Nanobody design against the flagellar secretion chaperone FliS

The target is bacterial FliS: MMQKNPGVRDYKSMQILSSKPEKLILLLYDGAIKFIHQGQSSMEREELEEAHNNLIRAQNILAELMGSLNFDKGGEIASNLFRIYEFMHHTLVQANVKKDPVALGRVCEQLKRLRESWFQALKNEESKNVRETENGLELGGGSKKGISLRG

The starting binder is a nanobody, numbered sequentially along its chain rather than by an antibody scheme: DVQLVESGGGLVQAGGSLRVSCAASGRAFSINLMGWFRQAPGKEREFVAAIRRNRGGTYYADSVKGRFTISRDSAKNTVYLQMNSLKPEDTAVYYCAAAGRFLRLLIDFPEYYDYWGQGTQVTVSS

Structure prediction before any mutation:
């Protein structure tokens, strides 16, 4: 007795990749983007303690995203997303040490692209047209799935 | 559905104290985080304090630590904010907010909260 109601189908995609509700994932992305922007602004004002504190908060959000991935159900897509988050986390750490606002901007753009992919997956839940095979996050090796996380 | 109603706002002199309350009704048992935000004219809504339903955790903005105390009466589904040593800078509309989940990383993020009251005015005169 398997019934795929409109609101449940795209939750299966979220449940495959993350243990957290899709809405919460989007809020975590928005939080990380906000703190990175505040860190950049603080660097430009030479308020280095404030910049550090904001970037630590962004790093903690990335760690939360990494810790919420479901490798058992998400398989290679979850592993690829983990590596993307790990790269962003490392980049934030290095940008904080070097006070490098350009590197922060690049992480923000990657987060915005990932956020858009999650938002489109949520948007498609009600239409039941979730047969995407492209678009999204570039993963360096080209992973192909029903949802696109290619950056 | 959850409804939040604030009360207890008013005018108080600097250095004084005031307690605001937030009563939750409806599916209040589904709430795991309740808190207070405030908004002064021309400013963005800012976090003040929050209290977790389980384990009793409380959280405060740095600007109010040591002066404000958040507490909960679970029998009444009511959260209180005791505000001591009030300053003119504390003047704002105080909003009660609630979320069904607890994630410490986002407790000071207004978008994390699912339910909001209509606010109660607190005015601190010089």
């Amino acid at each position: 007795m398997m019934q795929k109601n409109p609101g449940v189908r795209d939750y299966k995609s979220m449940q495959i990749l993350s243990s957290k509700p899709e809405k919460l994932i989007l809020l975590l992305y928005d939080g990380a983007i906000k703190f990175i922007h505040q860190g950049q602004s603080s660097m430009e004002r030479e308020e280095l303690e404030e910049a550090h504190n904001n970037l630590i908060r962004a790093q903690n959000i990335l760690a939360e995203l990494m810790g919420s991935l479901n490798f058992d159900k998400g398989g290679e897509i979850a592993s690829n997303l983990f590596r993307i988050y790990e790269f962003m986390h490392h980049t934030l750490v290095q940008a904080n040490v070097k006070k490098d606002p350009v590197a922060l901007g690049r992480v923000c753009e990657q987060l915005k692209r990932l956020r858009e992919s999650w938002f489109q997956a949520l948007k498609n839940e009600e239409s039941k047209n979730v047969r995407e095979t492209e678009n999204g996050l570039e993963l360096g090796g080209g992973s192909k799935k029903g949802i696109s996380l290619r950056g | 559905d959850v409804q939040l109603v604030e009360s207890g706002g008013g005018l108080v002199q600097a250095g004084g104290s005031l307690r605001v309350s937030c009563a939750a009704s409806g599916r209040a048992f589904s709430i795991n985080l309740m808190g207070w935000f405030r908004q002064a004219p021309g400013k963005e809504r800012e976090f003040v304090a929050a209290i977790r339903r389980n384990r009793g955790g409380t959280y405060y903005a740095d600007s109010v630590k040591g002066r404000f105390t958040i507490s909960r009466d679970s029998a009444k589904n009511t959260v209180y904010l005791q505000m001591n040593s009030l300053k003119p800078e504390d003047t704002a509309v105080y909003y009660c907010a609630a979320a069904g989940r607890f994630l410490r990383l986002l407790i000071d993020f207004p978008e994390y909260y699912d339910y909001w009251g209509q606010g109660t005015q607190v005015t601190v005169s010089s």

All structures and binding outcomes here are computer predictions, not measurements.

1. What does L103→I do to the starting design, our first baseline? L103, in the binder's CDR3 loop, rests against target L24 and L28. The candidate ranks far worse and is set aside, with no reliable binding arrangement predicted. Isoleucine is as hydrophobic as leucine but branches closer to the backbone, which may suit the loop poorly in this particular sequence.

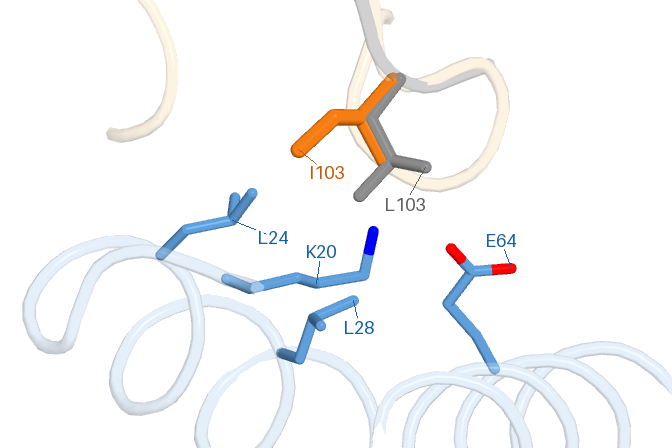
L103→I overlaid on the baseline pose near target K20, L24, L28 and E64, with the old side chain gray, the new one orange and target residues blue, as in all close-ups. These views use one predicted model apiece and draw its polar contacts as dashes; only those that persist from model to model count as bonds in the text.

2. How does D108→N fare? The binder's D108, also in CDR3, forms a salt bridge with target R57. This swap ranks far worse, and the model cannot place the binder with confidence. Asparagine has nearly the shape of aspartate but lacks its charge, so the attraction to the arginine is probably what matters.

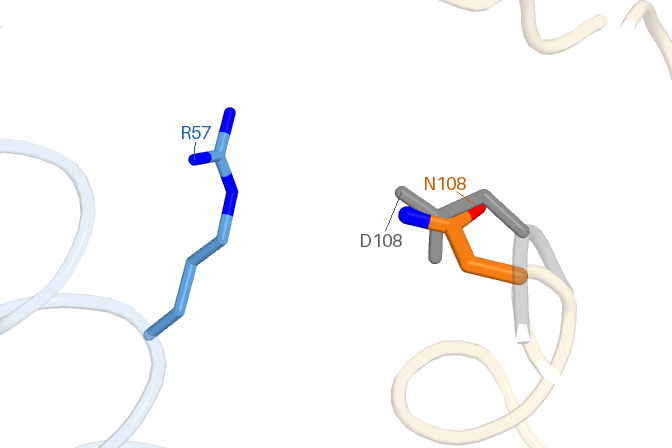
D108→N beside target R57.

3. What comes of L106→F/F109→R/Y112→F? In the baseline CDR3, L106 touches target L27 and L28, F109 lies over G31, and Y112 meets L24. Together the swaps rank far worse, leaving no dependable pose. They add a ring at one hydrophobic contact, put a positive charge at another and remove a hydroxyl, and this candidate alone cannot separate those effects.

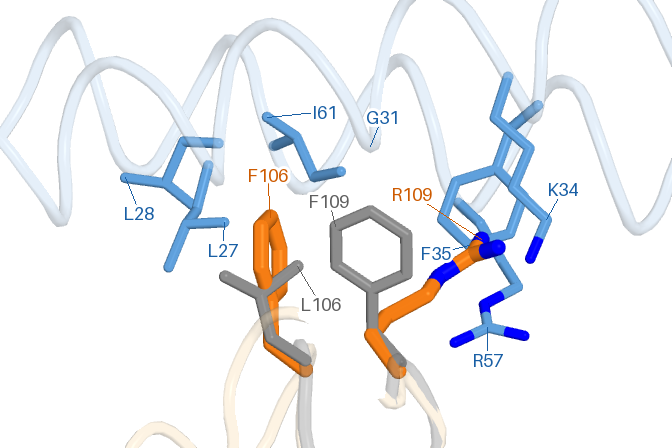
L106→F and F109→R overlaid on the baseline pose, with target L27, L28, G31, K34, F35, R57 and I61.

4. Where does L103→K/L105→F/F109→Q land? Binder L103 contacts target L24 and L28, L105 lies along N60, I61 and E64, and F109 covers G31. It ranks far worse than the baseline, and its placement is uncertain. Putting charged or polar groups at hydrophobic contacts could be costly, as could the larger ring at 105, but no single swap can be blamed.

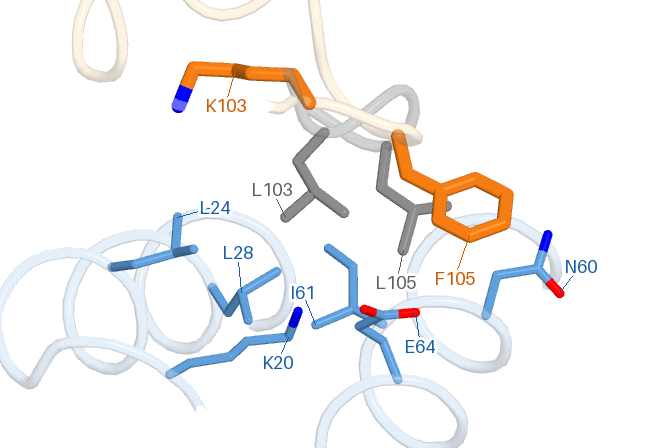
L105→F and L103→K overlaid on the baseline pose, with target K20, L24, L28, N60, I61 and E64.

5. What about L106→H/D108→E/F109→W? The original binder residues meet target L27 and L28, R57, and G31, respectively. Here the result ranks far worse, with no trustworthy complex. Glutamate keeps the charge and tryptophan stays aromatic, but both are larger than what they replace, while histidine is more polar than leucine. Any of these changes might disturb the fit.

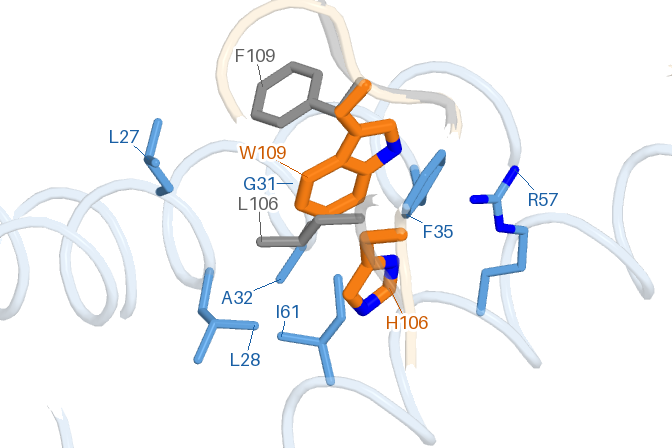
F109→W and L106→H overlaid on the baseline pose, with target L27, L28, G31, A32, F35, R57 and I61.

6. How does L103→M compare? The binder's leucine sits against target L24 and L28. The candidate ranks about the same, so the baseline stays. Methionine keeps those contacts and also reaches target K20. Its flexible, nonpolar chain probably adapts to the space leucine fills, and the extra reach brings no clear gain.

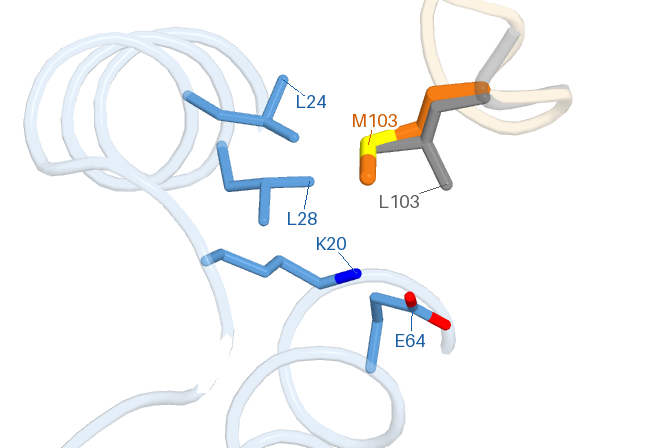
L103→M among target K20, L24, L28 and E64.

7. What happens with L106→G? Binder L106 nestles against target L27 and L28. With glycine the design ranks far worse, and no convincing pose emerges. Removing the side chain gives up a hydrophobic contact and makes the backbone more flexible, and either could unsettle CDR3.

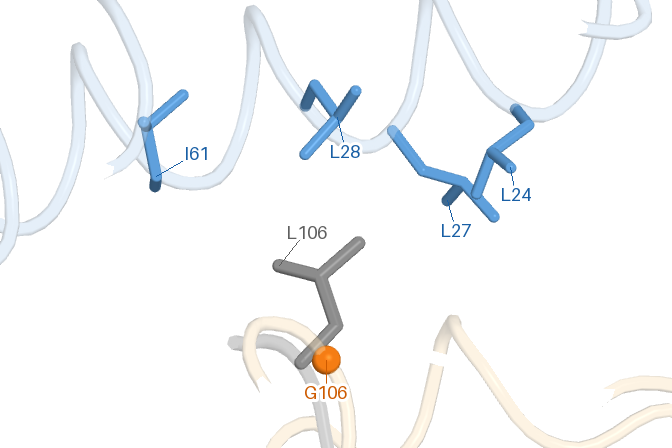
L106→G overlaid on the baseline pose, with target L24, L27, L28 and I61.

8. What does L106→Y bring? It replaces the same binder leucine, next to target L27 and L28, with a hydroxyl-bearing ring. The candidate ranks far worse, and the model finds no reliable way to seat it. Tyrosine may be too large or too rigid for the space beside these target leucines.

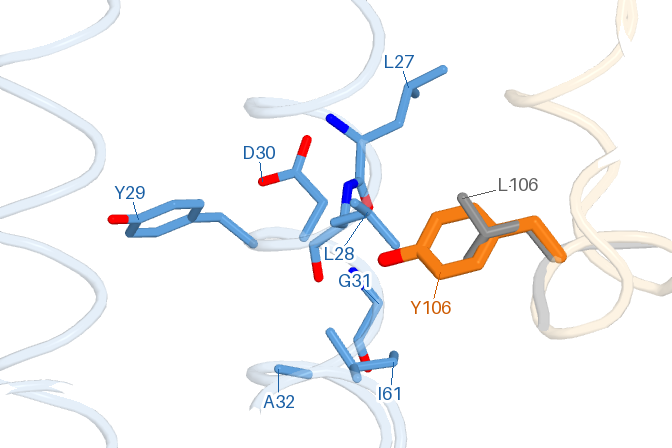
L106→Y overlaid on the baseline pose, with target L27, L28, Y29, D30, G31, A32 and I61.

9. How does L106→F do on its own? The binder's contact with target L27 and L28 now falls to a purely nonpolar ring. This also ranks far worse and yields no dependable pose. The trouble with tyrosine is therefore unlikely to be just its hydroxyl, and ring size or shape is the likelier cause. This swap alone could account for the result of candidate 3, though that does not clear the other swaps made there.

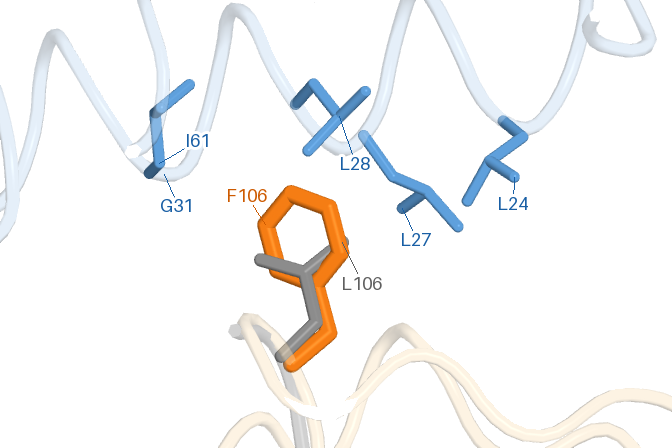
L106→F overlaid on the baseline pose, with target L24, L27, L28, G31 and I61.

10. What follows from L106→P? Proline constrains the binder's backbone where leucine touches target L27 and L28. The design ranks about level with the baseline and is not adopted. It takes a different pose, with P106 against target G31, K34 and F35. Proline seems to support another way of docking, so the tie does not show that it can do leucine's job.

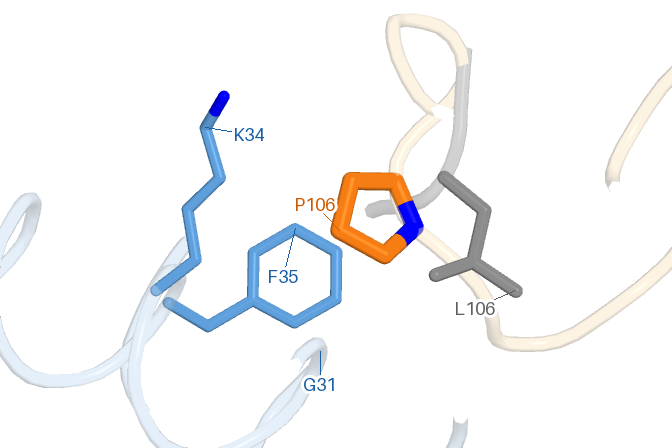
L106→P with the old binder overlaid on the new pose, near target G31, K34 and F35.

11. What is the effect of Y112→L? The binder's tyrosine, late in CDR3, leans on target L24. The candidate ranks far better and becomes the baseline. L112 only grazes target L27, but elsewhere binder R101 now contacts target L24, and the backbone of binder L105 forms a hydrogen bond to target R57. The gain is probably indirect, with the smaller side chain letting the rest of the loop settle against the target.

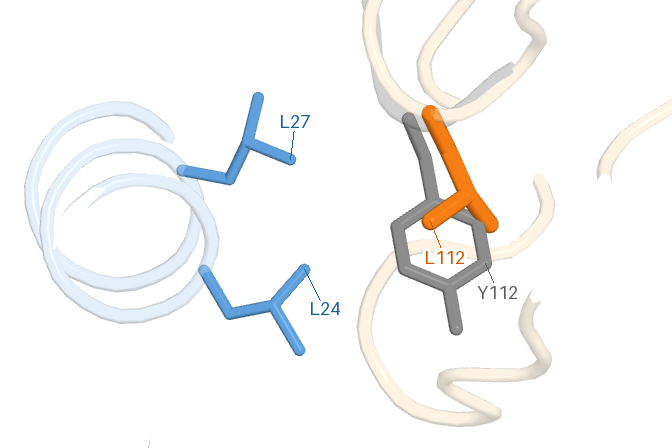
Y112→L near target L24 and L27.

12. How does L103→Y/D108→P/F109→E perform? In the new baseline, binder L103 touches target L28, D108 pairs with R57, and F109 spreads across D30, G31, K34 and F35. The combination ranks far worse, and no pose can be trusted. It removes the salt bridge at 108, puts a ring at 103 and trades a broad aromatic contact for a negative charge near target D30. Each is a plausible cause, and none is isolated.

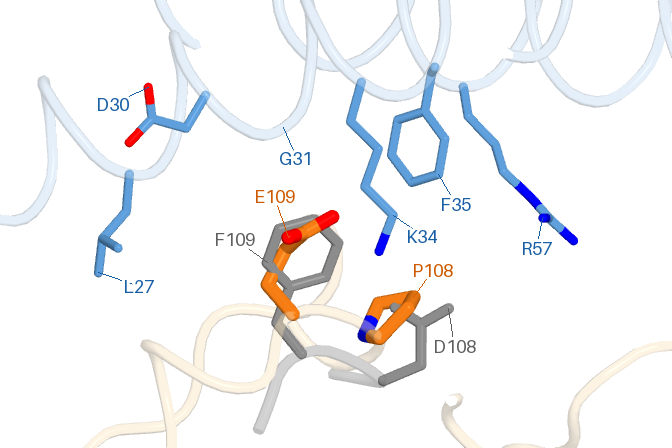
F109→E and D108→P with target L27, D30, G31, K34, F35 and R57.

13. What does L105→D change? Binder L105 lies against target N60, I61 and E64, and its backbone hydrogen-bonds to R57. The swap ranks better and is carried forward. The pose shifts, and D105 keeps the backbone bond while lying against target R57 and N60, forming a salt bridge with the arginine and a hydrogen bond with the asparagine. Binder L103 also gains contact with target E64. This part of the target is largely polar, so a carboxylate probably finds better partners here than a leucine does.

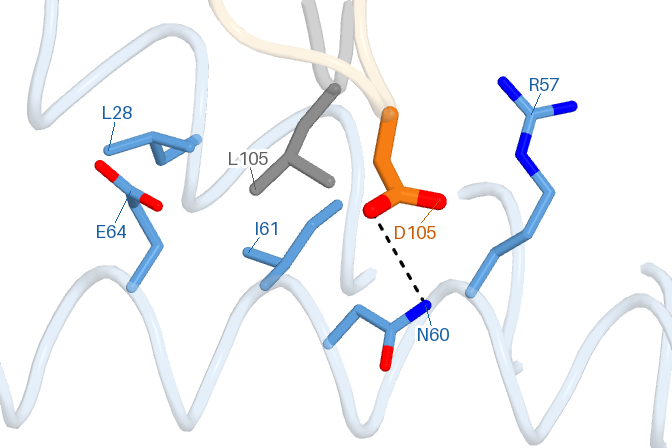
L105→D among target L28, R57, N60, I61 and E64.

14. How does F109→Y turn out? The binder's phenylalanine covers target G31, K34 and F35. The candidate ranks far worse and is dropped. Y109 leaves that patch and touches target L27 instead. Glycine has no side chain, so a flat ring can lie close to the helix at G31, and the added hydroxyl may lack the room or the polar partner it needs in that orientation.

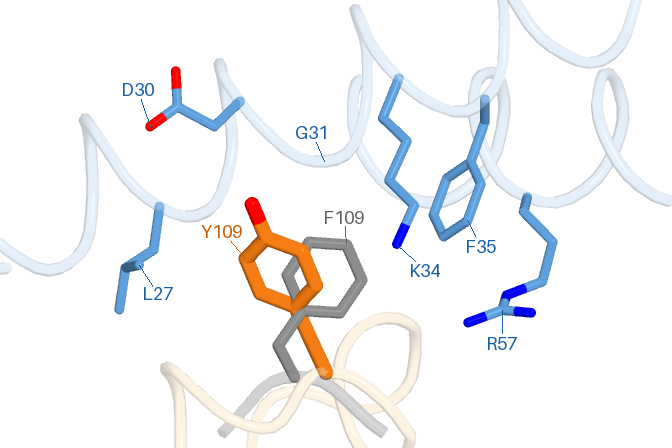
F109→Y with target L27, D30, G31, K34, F35 and R57.

15. What does L112→V do? In the current baseline, binder L112 rests on target L27. Valine ranks worse, so leucine stays. V112 only brushes L27, and the pose shifts. Binder L103 loses target E64, D105 loses its hydrogen bond to N60, and F109 loses K34. Since leucine outranks both tyrosine and valine, this position seems to need an intermediate size or leucine's shape to keep the loop in place.

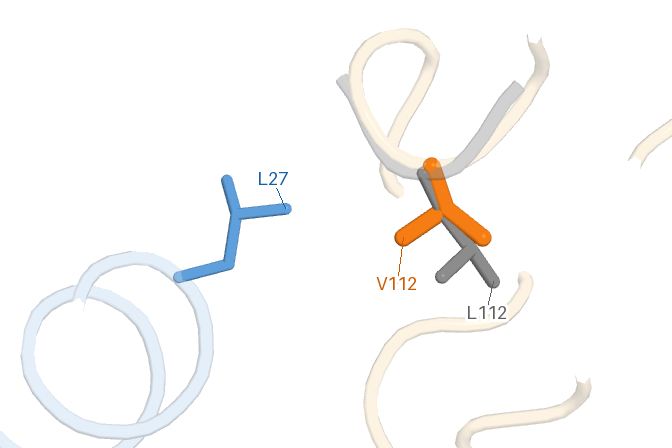
L112→V beside target L27.

16. What results from F29→S/G100→E/L103→I? Binder F29, in CDR1, and G100, in CDR3, have no lasting contact with the target, while L103 touches target L24 and E64. The candidate ranks better, and all three swaps enter the baseline. I103 sits against target L24 and L28, and binder F109 adds a contact with L27. S29 and E100 make no lasting target contact either, so the contacts do not reveal their role, and no one swap can take the credit. L103→I alone ranks far worse in candidate 1, which suggests that its effect depends on the surrounding sequence.

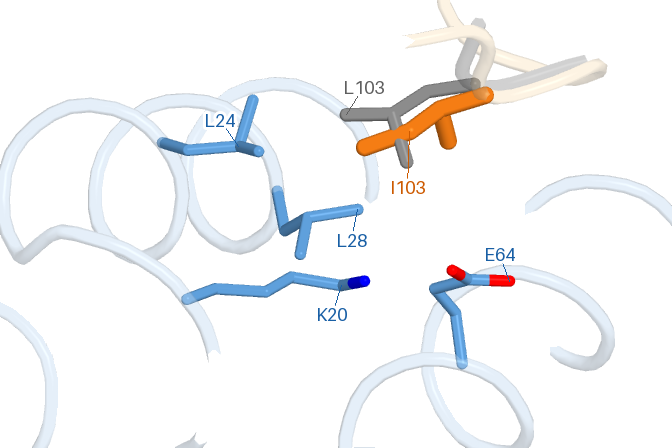
L103→I among target K20, L24, L28 and E64.

17. How does E111→H compare? Binder E111, in CDR3, lies against target L27. Histidine ranks worse and is not kept. H111 still touches L27, and binder L112 gains a contact with that residue while F109 loses its own. The ring may rearrange the packing around L27, or the lost negative charge may matter, but the contacts do not settle which.

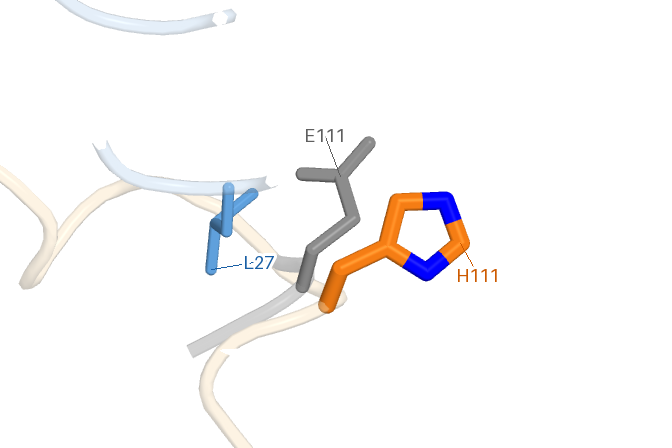
E111→H beside target L27.

The best design overall is candidate 16, which carries F29→S/G100→E/L103→I/L105→D/Y112→L. It ranks far better than the start, and its interface is predicted with confidence.

Its sequence is: DVQLVESGGGLVQAGGSLRVSCAASGRASSINLMGWFRQAPGKEREFVAAIRRNRGGTYYADSVKGRFTISRDSAKNTVYLQMNSLKPEDTAVYYCAAAERFIRDLIDFPELYDYWGQGTQVTVSS

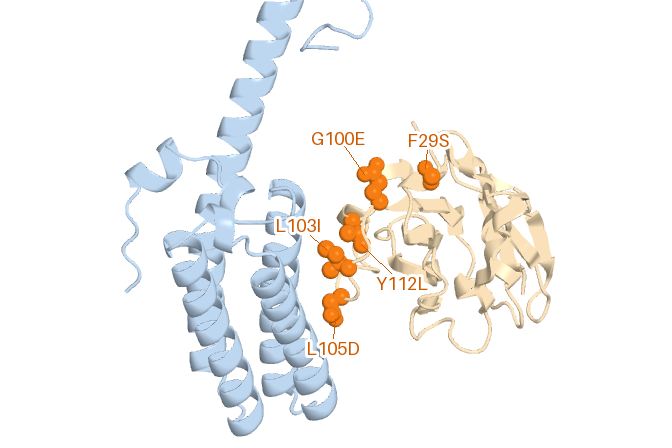
The final complex, with the target pale blue, the binder pale orange and the side chains that differ from the start as orange spheres.

The predictions favor a CDR3 loop that covers the target's hydrophobic helical surface from L24 to F35 and brings negative charge to R57. On the hydrophobic side, binder 103 needs a nonpolar chain against target L24 and L28. Leucine and methionine serve about equally in the starting sequence, while isoleucine succeeds only alongside other swaps. Binder 106 is best kept as leucine against target L27 and L28, and 109 as phenylalanine over L27, G31, K34 and F35.

On the polar side, the predictions favor aspartate at both binder 105 and 108. Each forms a salt bridge with target R57, and D105 also hydrogen-bonds to N60 and to R57 through its backbone. Binder 111 does better as glutamate than as histidine beside target L27, and 112 does best as leucine, apparently by shaping the loop more than by touching the target.

The predictions argue against neutralizing binder D108, placing glycine or an aromatic ring at 106, adding a hydroxyl to F109, and using tyrosine or valine at 112. Proline at 106 changes the pose without a gain. Binder R101 ends up close to the like-charged target K20, a possible repulsion that no candidate tests.